User: The target is an HPt domain-containing protein from Erythrobacteraceae.

Target sequence: MSADEEWLAPLRAKFAGRLTREVEALRTAWTRRDRETVIDRAHKLAGLAGMLGAPEVGEAALELEETARSGADYAGQLFQLIAAIERARS

Starting nanobody, numbered sequentially: QVQLQESGGGLVQAGGSLRLSCAASGRTSSIAVVGWFRKAPGKEREFVAAIILSFDLAYYADSVKGRFAFSRDNAKNTVYLQMNSLKPEDTAVYYCVALVPAGGGRGSTEPESYWGQGTQVTVSS

Expert: All structures and binding effects here are computed, not measured.

User: Is methionine in place of the binder's Leu99, with aspartate in place of Arg106, both in CDR3, expected to increase affinity?

Expert: No; a decrease is expected. Met99 keeps leucine's contacts with target Trp7 and Met51 and adds Leu8, but Asp106 gives up arginine's contact with Leu62. Binder Ser108 also loses its backbone hydrogen bond to Met51.

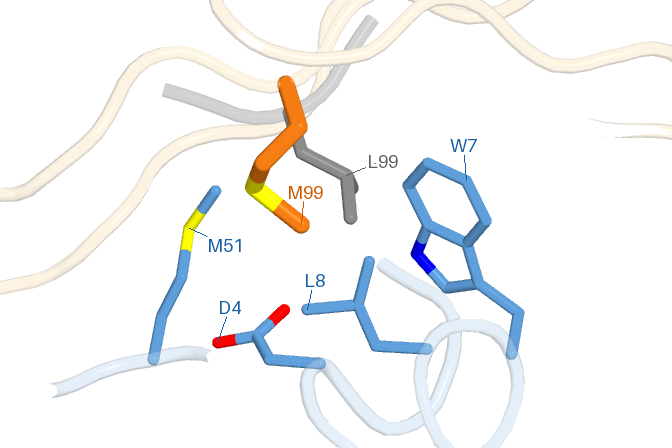
Methionine in place of Leu99 near target Trp7, Leu8 and Met51, with the old side chain gray, the new orange and the target blue. Only one of the repeated predictions is pictured each time, with dashes for its possible hydrogen bonds; the text goes by what most predictions agree on, which may be fewer bonds.

User: Does asparagine in place of Ala32 (CDR1), with alanine in place of Ser54 (CDR2) and leucine in place of Pro111 (CDR3), tend to improve or spoil binding?

Expert: Neither, in the predictions. Asn32 adds a hydrogen bond to the target's Gly47 backbone, Ala54 settles against Lys44, and Leu111 reaches Met1 as well as Met51. Losing binder Val97's contact with Trp7 may offset these gains.

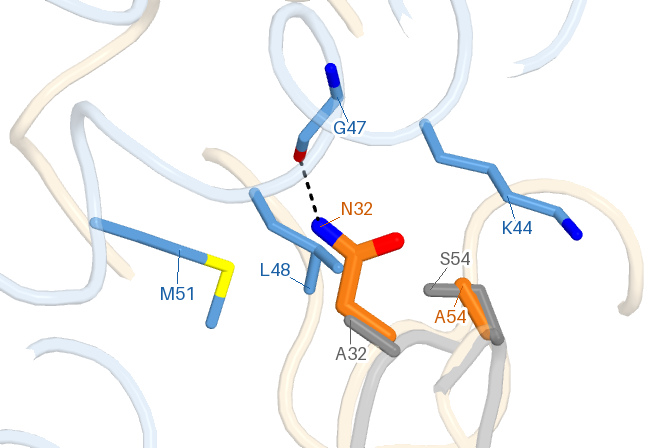
Asparagine in place of Ala32 and alanine in place of Ser54, near target Lys44, Gly47 and Met51.

User: Give me a call on isoleucine in place of Val33 (CDR1) and proline in place of Arg106: keep, cut, or indifferent?

Expert: Indifferent; predicted binding is flat. Ile33 adds target Met51 to valine's Trp7 and Leu11. Pro106 keeps Leu62 and gains Ala46, Gly58 and a backbone bond with Gly50, but binder Phe55 slips off Phe15.

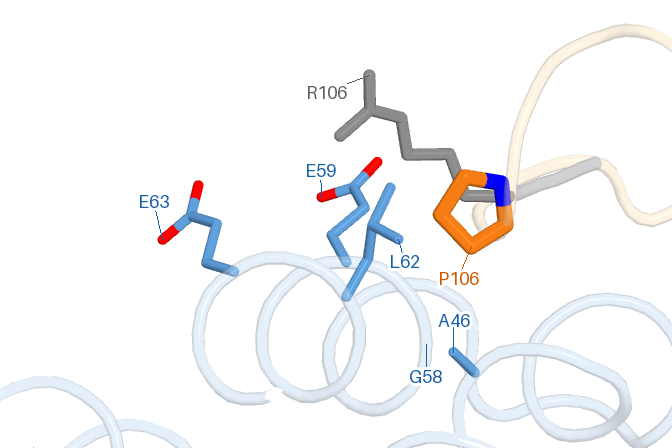
Proline in place of Arg106, near target Ala46, Gly58 and Leu62.

User: Would alanine in place of Val33 and aspartate in place of Ile52 (CDR2) be worth keeping?

Expert: No, modelled binding declines. Alanine hardly reaches target Trp7 and Leu11. Ile52 lies among Leu11, Phe15, Leu48 and Leu52, whereas aspartate retains only Leu48. A charge is probably costly in such oily surroundings.

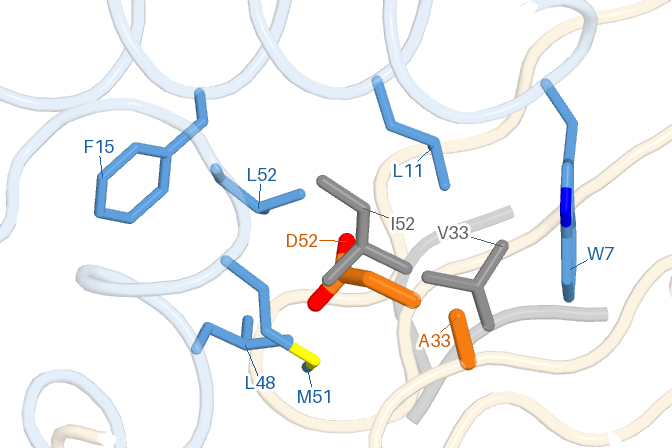
Aspartate in place of Ile52 and alanine in place of Val33, near target Trp7, Leu11, Phe15 and Leu48.

User: Should affinity rise with tryptophan in place of Val33, methionine in place of Ile52 and glutamine in place of Phe55 (CDR2)?

Expert: No; a large decrease is expected. The mutant has no reliable placement, so its contacts cannot explain the loss. All three original residues touch the target's hydrophobic patch, Phe55 at Phe15 and Leu48, and reshaping them together may spoil the fit.

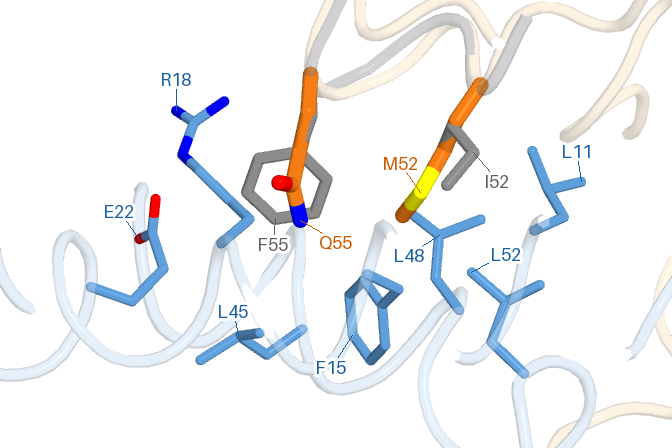
Glutamine in place of Phe55 and methionine in place of Ile52, laid onto the incumbent's pose near target Phe15, Arg18 and Leu48.

User: Does binding improve or suffer with leucine in place of Ala58 (CDR2), glycine in place of Ser108 (CDR3) and serine in place of Pro111?

Expert: It seems to do neither, as modelled. Position 58 still only grazes target Lys14, and Ser111 still meets Met51. Gly108 preserves the hydrogen bond with Met51, which runs between backbones and needs no side chain.

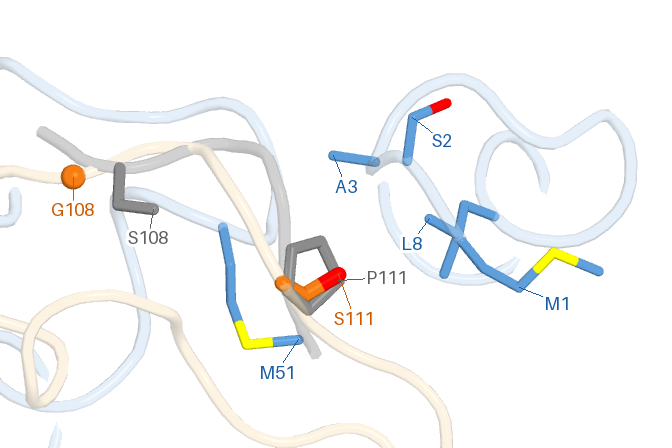
Serine in place of Pro111 and glycine in place of Ser108, near target Leu8 and Met51.

User: Keep or cut phenylalanine in place of Ile52, methionine in place of Leu99 and leucine in place of Ser108?

Expert: Cut; predicted binding worsens sharply. Phe52 trades target Leu48 for Lys14, suggesting the ring sits poorly where isoleucine fits. Met99 again adds Leu8, but Leu108 loses the backbone bond with Met51.

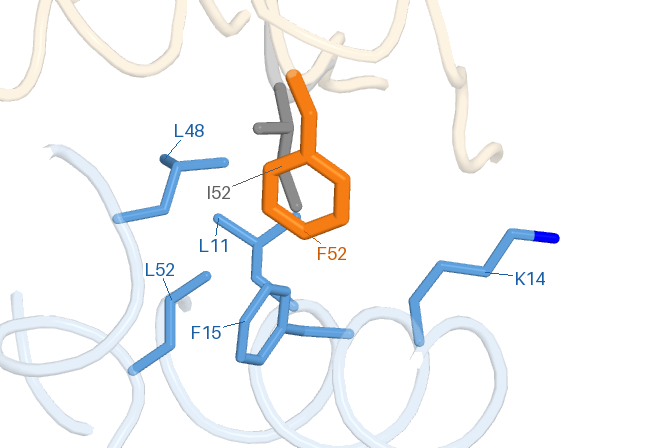
Phenylalanine in place of Ile52, near target Leu11, Lys14, Phe15 and Leu48.

User: Are glycine in place of Ala32 and histidine in place of Tyr59 (CDR2) worth adopting?

Expert: Yes, computed binding improves, and this mutant becomes the incumbent. His59 keeps tyrosine's contact with target Pro10 and adds Lys14, while Gly32 mostly withdraws from Met51. Binder Ser54 and Phe55 now meet Lys44, so the smaller residues may let CDR2 settle closer.

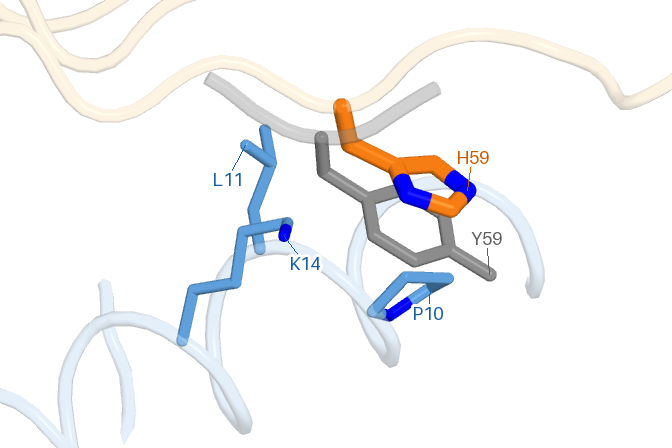
Histidine in place of Tyr59, near target Pro10, Leu11 and Lys14.

User: Is higher affinity expected from valine in place of Ser54, tryptophan in place of Phe55 and alanine in place of Val100 (CDR3)?

Expert: No; little change is expected. Val54 adds target Leu48, and Trp55 covers most of phenylalanine's site, including Phe15, Arg18 and Leu45, so a larger ring appears tolerable. Position 100 stays peripheral.

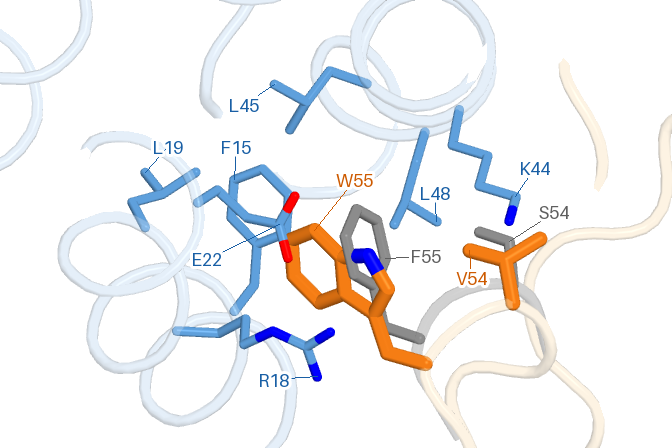
Tryptophan in place of Phe55 and valine in place of Ser54, near target Phe15, Arg18, Lys44 and Leu48.

User: Does alanine in place of Ser54, with leucine in place of Val97 (CDR3) and methionine in place of Pro111, help or hurt?

Expert: It is predicted to help, and all three join the incumbent. Ala54 stays against target Lys44 and Leu97 against Trp7, while the long, nonpolar Met111 reaches Leu8 in addition to Met51. Fuller hydrophobic coverage is a plausible cause, though no edit is isolated.

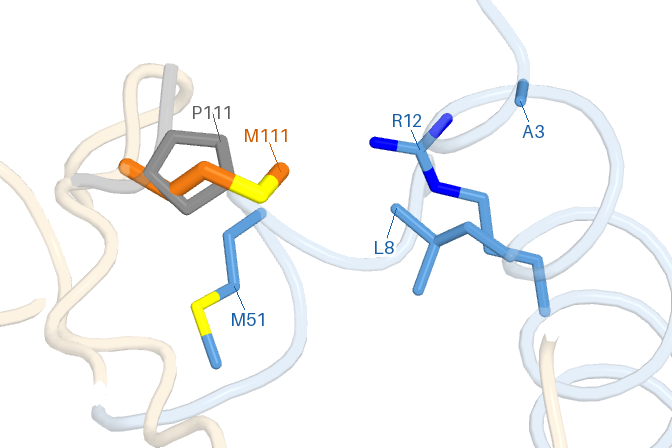
Methionine in place of Pro111, near target Leu8 and Met51.

User: Your call on methionine in place of Leu97, asparagine in place of Val100 and tyrosine in place of Glu110, all in CDR3?

Expert: Indifferent; modelled binding is level. Methionine is another nonpolar partner for target Trp7, and positions 100 and 110 only brush Met51, before and after.

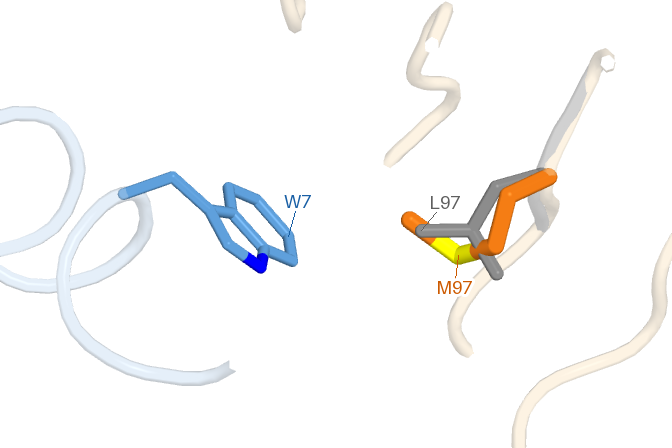
Methionine in place of Leu97, beside target Trp7.

User: Would threonine in place of Phe55 and serine in place of Thr109 (CDR3) be worth keeping?

Expert: No, predicted binding declines. Thr55 keeps the backbone hydrogen bond to target Arg18 but loses the ring's packing against Phe15, Arg18, Glu22, Leu45 and Leu48. Ser109, a methyl group smaller, loosens from Gly50 and Pro55. Both edits remove nonpolar surface, which likely explains the decline.

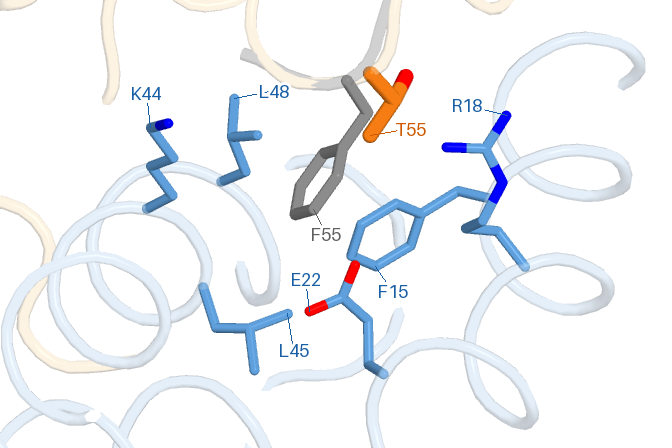
Threonine in place of Phe55, near target Phe15, Arg18, Leu45 and Leu48.

User: Is serine in place of Gly32, with aspartate in place of Ala54, expected to increase affinity?

Expert: No; a decrease is expected. Ser32 sits closer to target Met51, and Asp54 touches Lys44 as alanine does, without forming a salt bridge. The contacts give no clear explanation, though partly burying an unpaired charge could be costly.

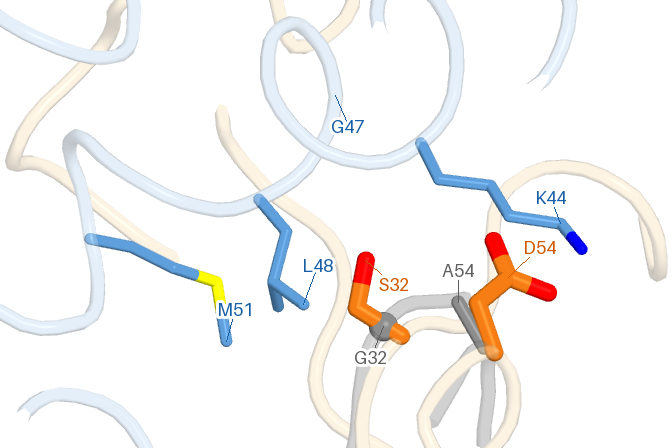
Serine in place of Gly32 and aspartate in place of Ala54, near target Lys44 and Met51.

User: What happens to binding with glutamine in place of Ile52, valine in place of Arg106 and threonine in place of Gly107 (CDR3)?

Expert: It suffers badly in the predictions. Polar Gln52 loses target Leu11 and Phe15. In the incumbent, Arg106 hydrogen-bonds to His43 and forms a salt bridge with Glu65, and valine can do neither. Thr107 trades a backbone bond with Ala46 for contact with Glu59.

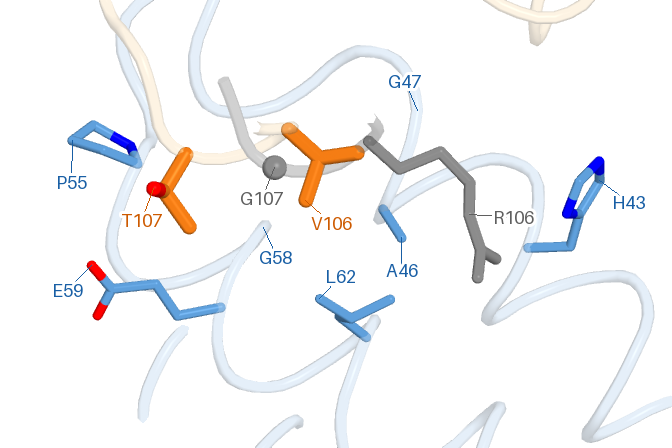
Valine in place of Arg106 and threonine in place of Gly107, near target His43, Ala46 and Glu59.

User: Keep or cut arginine in place of Gly32, tryptophan in place of Ala50 (CDR2) and glycine in place of Phe55?

Expert: Cut; computed binding is far weaker, with no trustworthy arrangement to inspect. Tryptophan may crowd target Trp7, which Ala50 touches, and arginine adds bulk near Met51, while glycine removes the ring that covers Phe15 and Leu48.

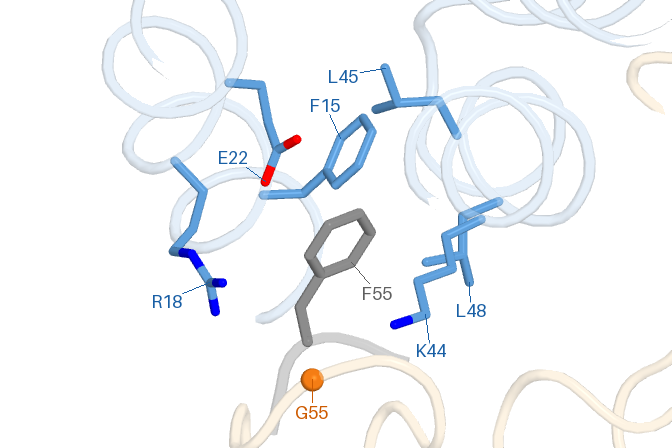
Glycine in place of Phe55, with target Phe15, Arg18 and Leu48.

User: Are threonine in place of Ala54, tryptophan in place of Phe55 and serine in place of Leu97 worth adopting?

Expert: No, modelled binding declines. Thr54 adds target Leu48 and Trp55 adds a hydrogen bond to Glu22, but small, polar Ser97 lets go of Trp7. Since an earlier mutant tolerates Trp55, uncovering Trp7 is the likelier cause.

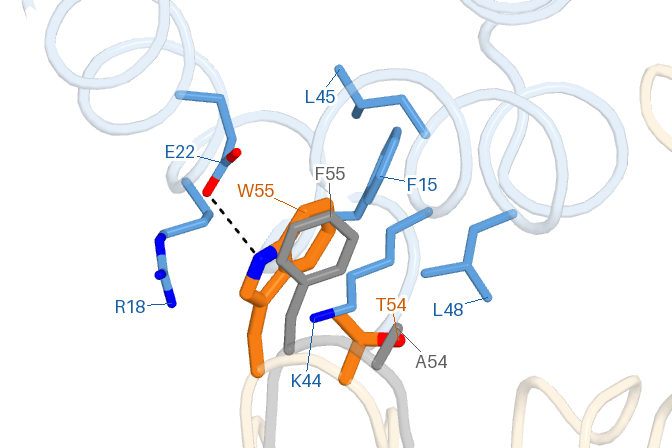
Tryptophan in place of Phe55 and threonine in place of Ala54, near target Glu22, Lys44 and Leu48.

User: Should affinity increase with tryptophan in place of Leu57 (CDR2) and isoleucine in place of Leu99?

Expert: No; a steep drop is expected. Trp57 trades target Lys14 for Phe15 and seems to displace binder Phe55, which loses both its packing and its hydrogen bond with Arg18. Ile99 keeps Trp7 but exchanges Leu8 for Met51.

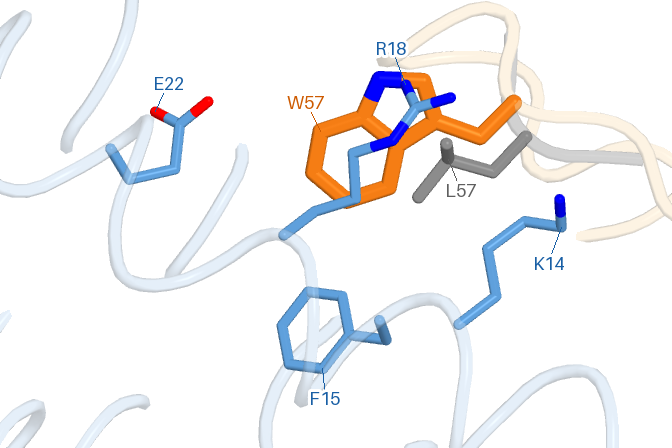
Tryptophan in place of Leu57, near target Lys14, Phe15 and Arg18.

User: Does arginine in place of Gly32, with phenylalanine in place of Leu57 and glutamate in place of Gly107, improve or spoil binding?

Expert: It is predicted to spoil it severely. Arg32 gains a hydrogen bond to the target's Gly47 backbone and Phe57 keeps Lys14 and Arg18, but binder Ile52 loses Leu52. Glu107 forfeits the bond with Ala46 and finds no partner, perhaps repelled by target Glu59.

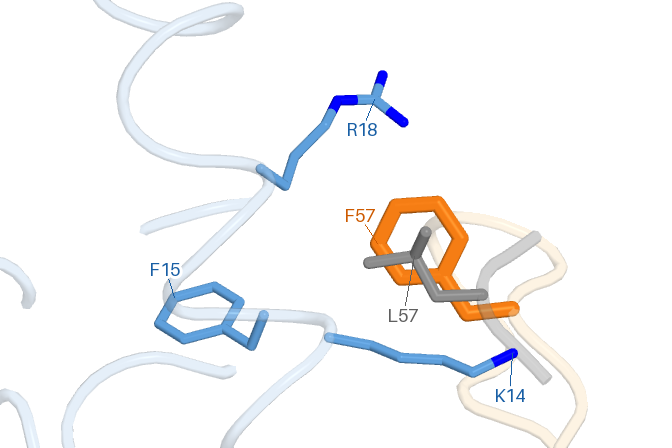
Phenylalanine in place of Leu57, near target Lys14, Phe15 and Arg18.

User: Your call on threonine in place of Val100, arginine in place of Gly105 and serine in place of Gly107, all in CDR3?

Expert: Keep all three; predicted binding improves. Where Gly105 has no stable contact, arginine forms a salt bridge with target Glu59 and lies against Leu62. Ser107 swaps the Ala46 bond for one to Glu59, and Thr100 stays peripheral. Engaging this acidic residue plausibly outweighs the loss of binder Phe55's hydrogen bond to Arg18.

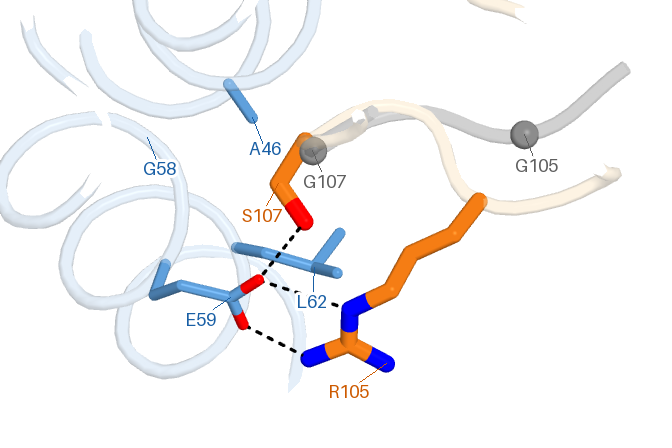
Serine in place of Gly107 and arginine in place of Gly105, near target Gly58, Glu59 and Leu62.

User: Which design is best overall?

Expert: That last mutant, predicted to bind far better than the start, with a confidently modelled interface. It carries Gly32, Ala54, His59, Leu97, Thr100, Arg105, Ser107 and Met111.

Final sequence: QVQLQESGGGLVQAGGSLRLSCAASGRTSSIGVVGWFRKAPGKEREFVAAIILAFDLAHYADSVKGRFAFSRDNAKNTVYLQMNSLKPEDTAVYYCLALTPAGGRRSSTEMESYWGQGTQVTVSS

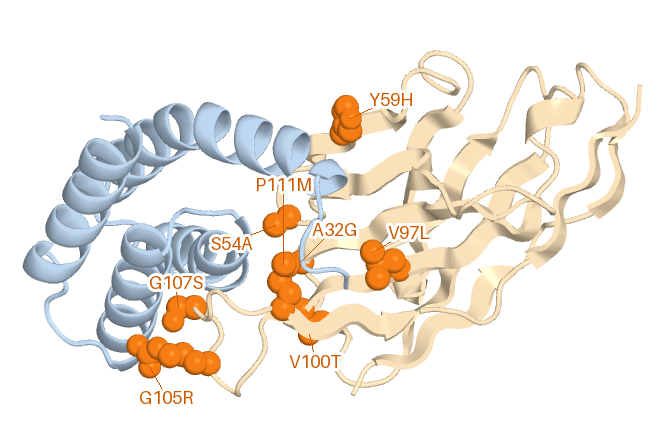
The final complex, with the target pale blue, the binder pale orange and the changed side chains as orange spheres.

User: What does this target want from a binder?

Expert: The predictions favor a well-fitted hydrophobic center with polar partners at its edge, though the edits come in groups and individual credit is inferred. Target Trp7, Leu8 and Met51 suit nonpolar side chains at binder positions 33, 97, 99 and 111, with a small Ala50 alongside. The patch around target Leu11, Phe15 and Leu48 favors Ile52 and an aromatic ring at 55, with Leu57 and His59 at its rim.

On the polar side, binder Arg105 and Ser107 pair with target Glu59, and Arg106 with His43 and Glu65. Binder position 108 holds its backbone bond to Met51 when it is small, and Thr109 covers target Gly50 and Pro55.

The predictions argue against replacing the binder's Ile52 or Leu99, removing the ring at 55, or putting serine at 97. They also disfavor arginine at 32, large rings at 33, 50 or 57, and acidic residues at 54, 106 or 107.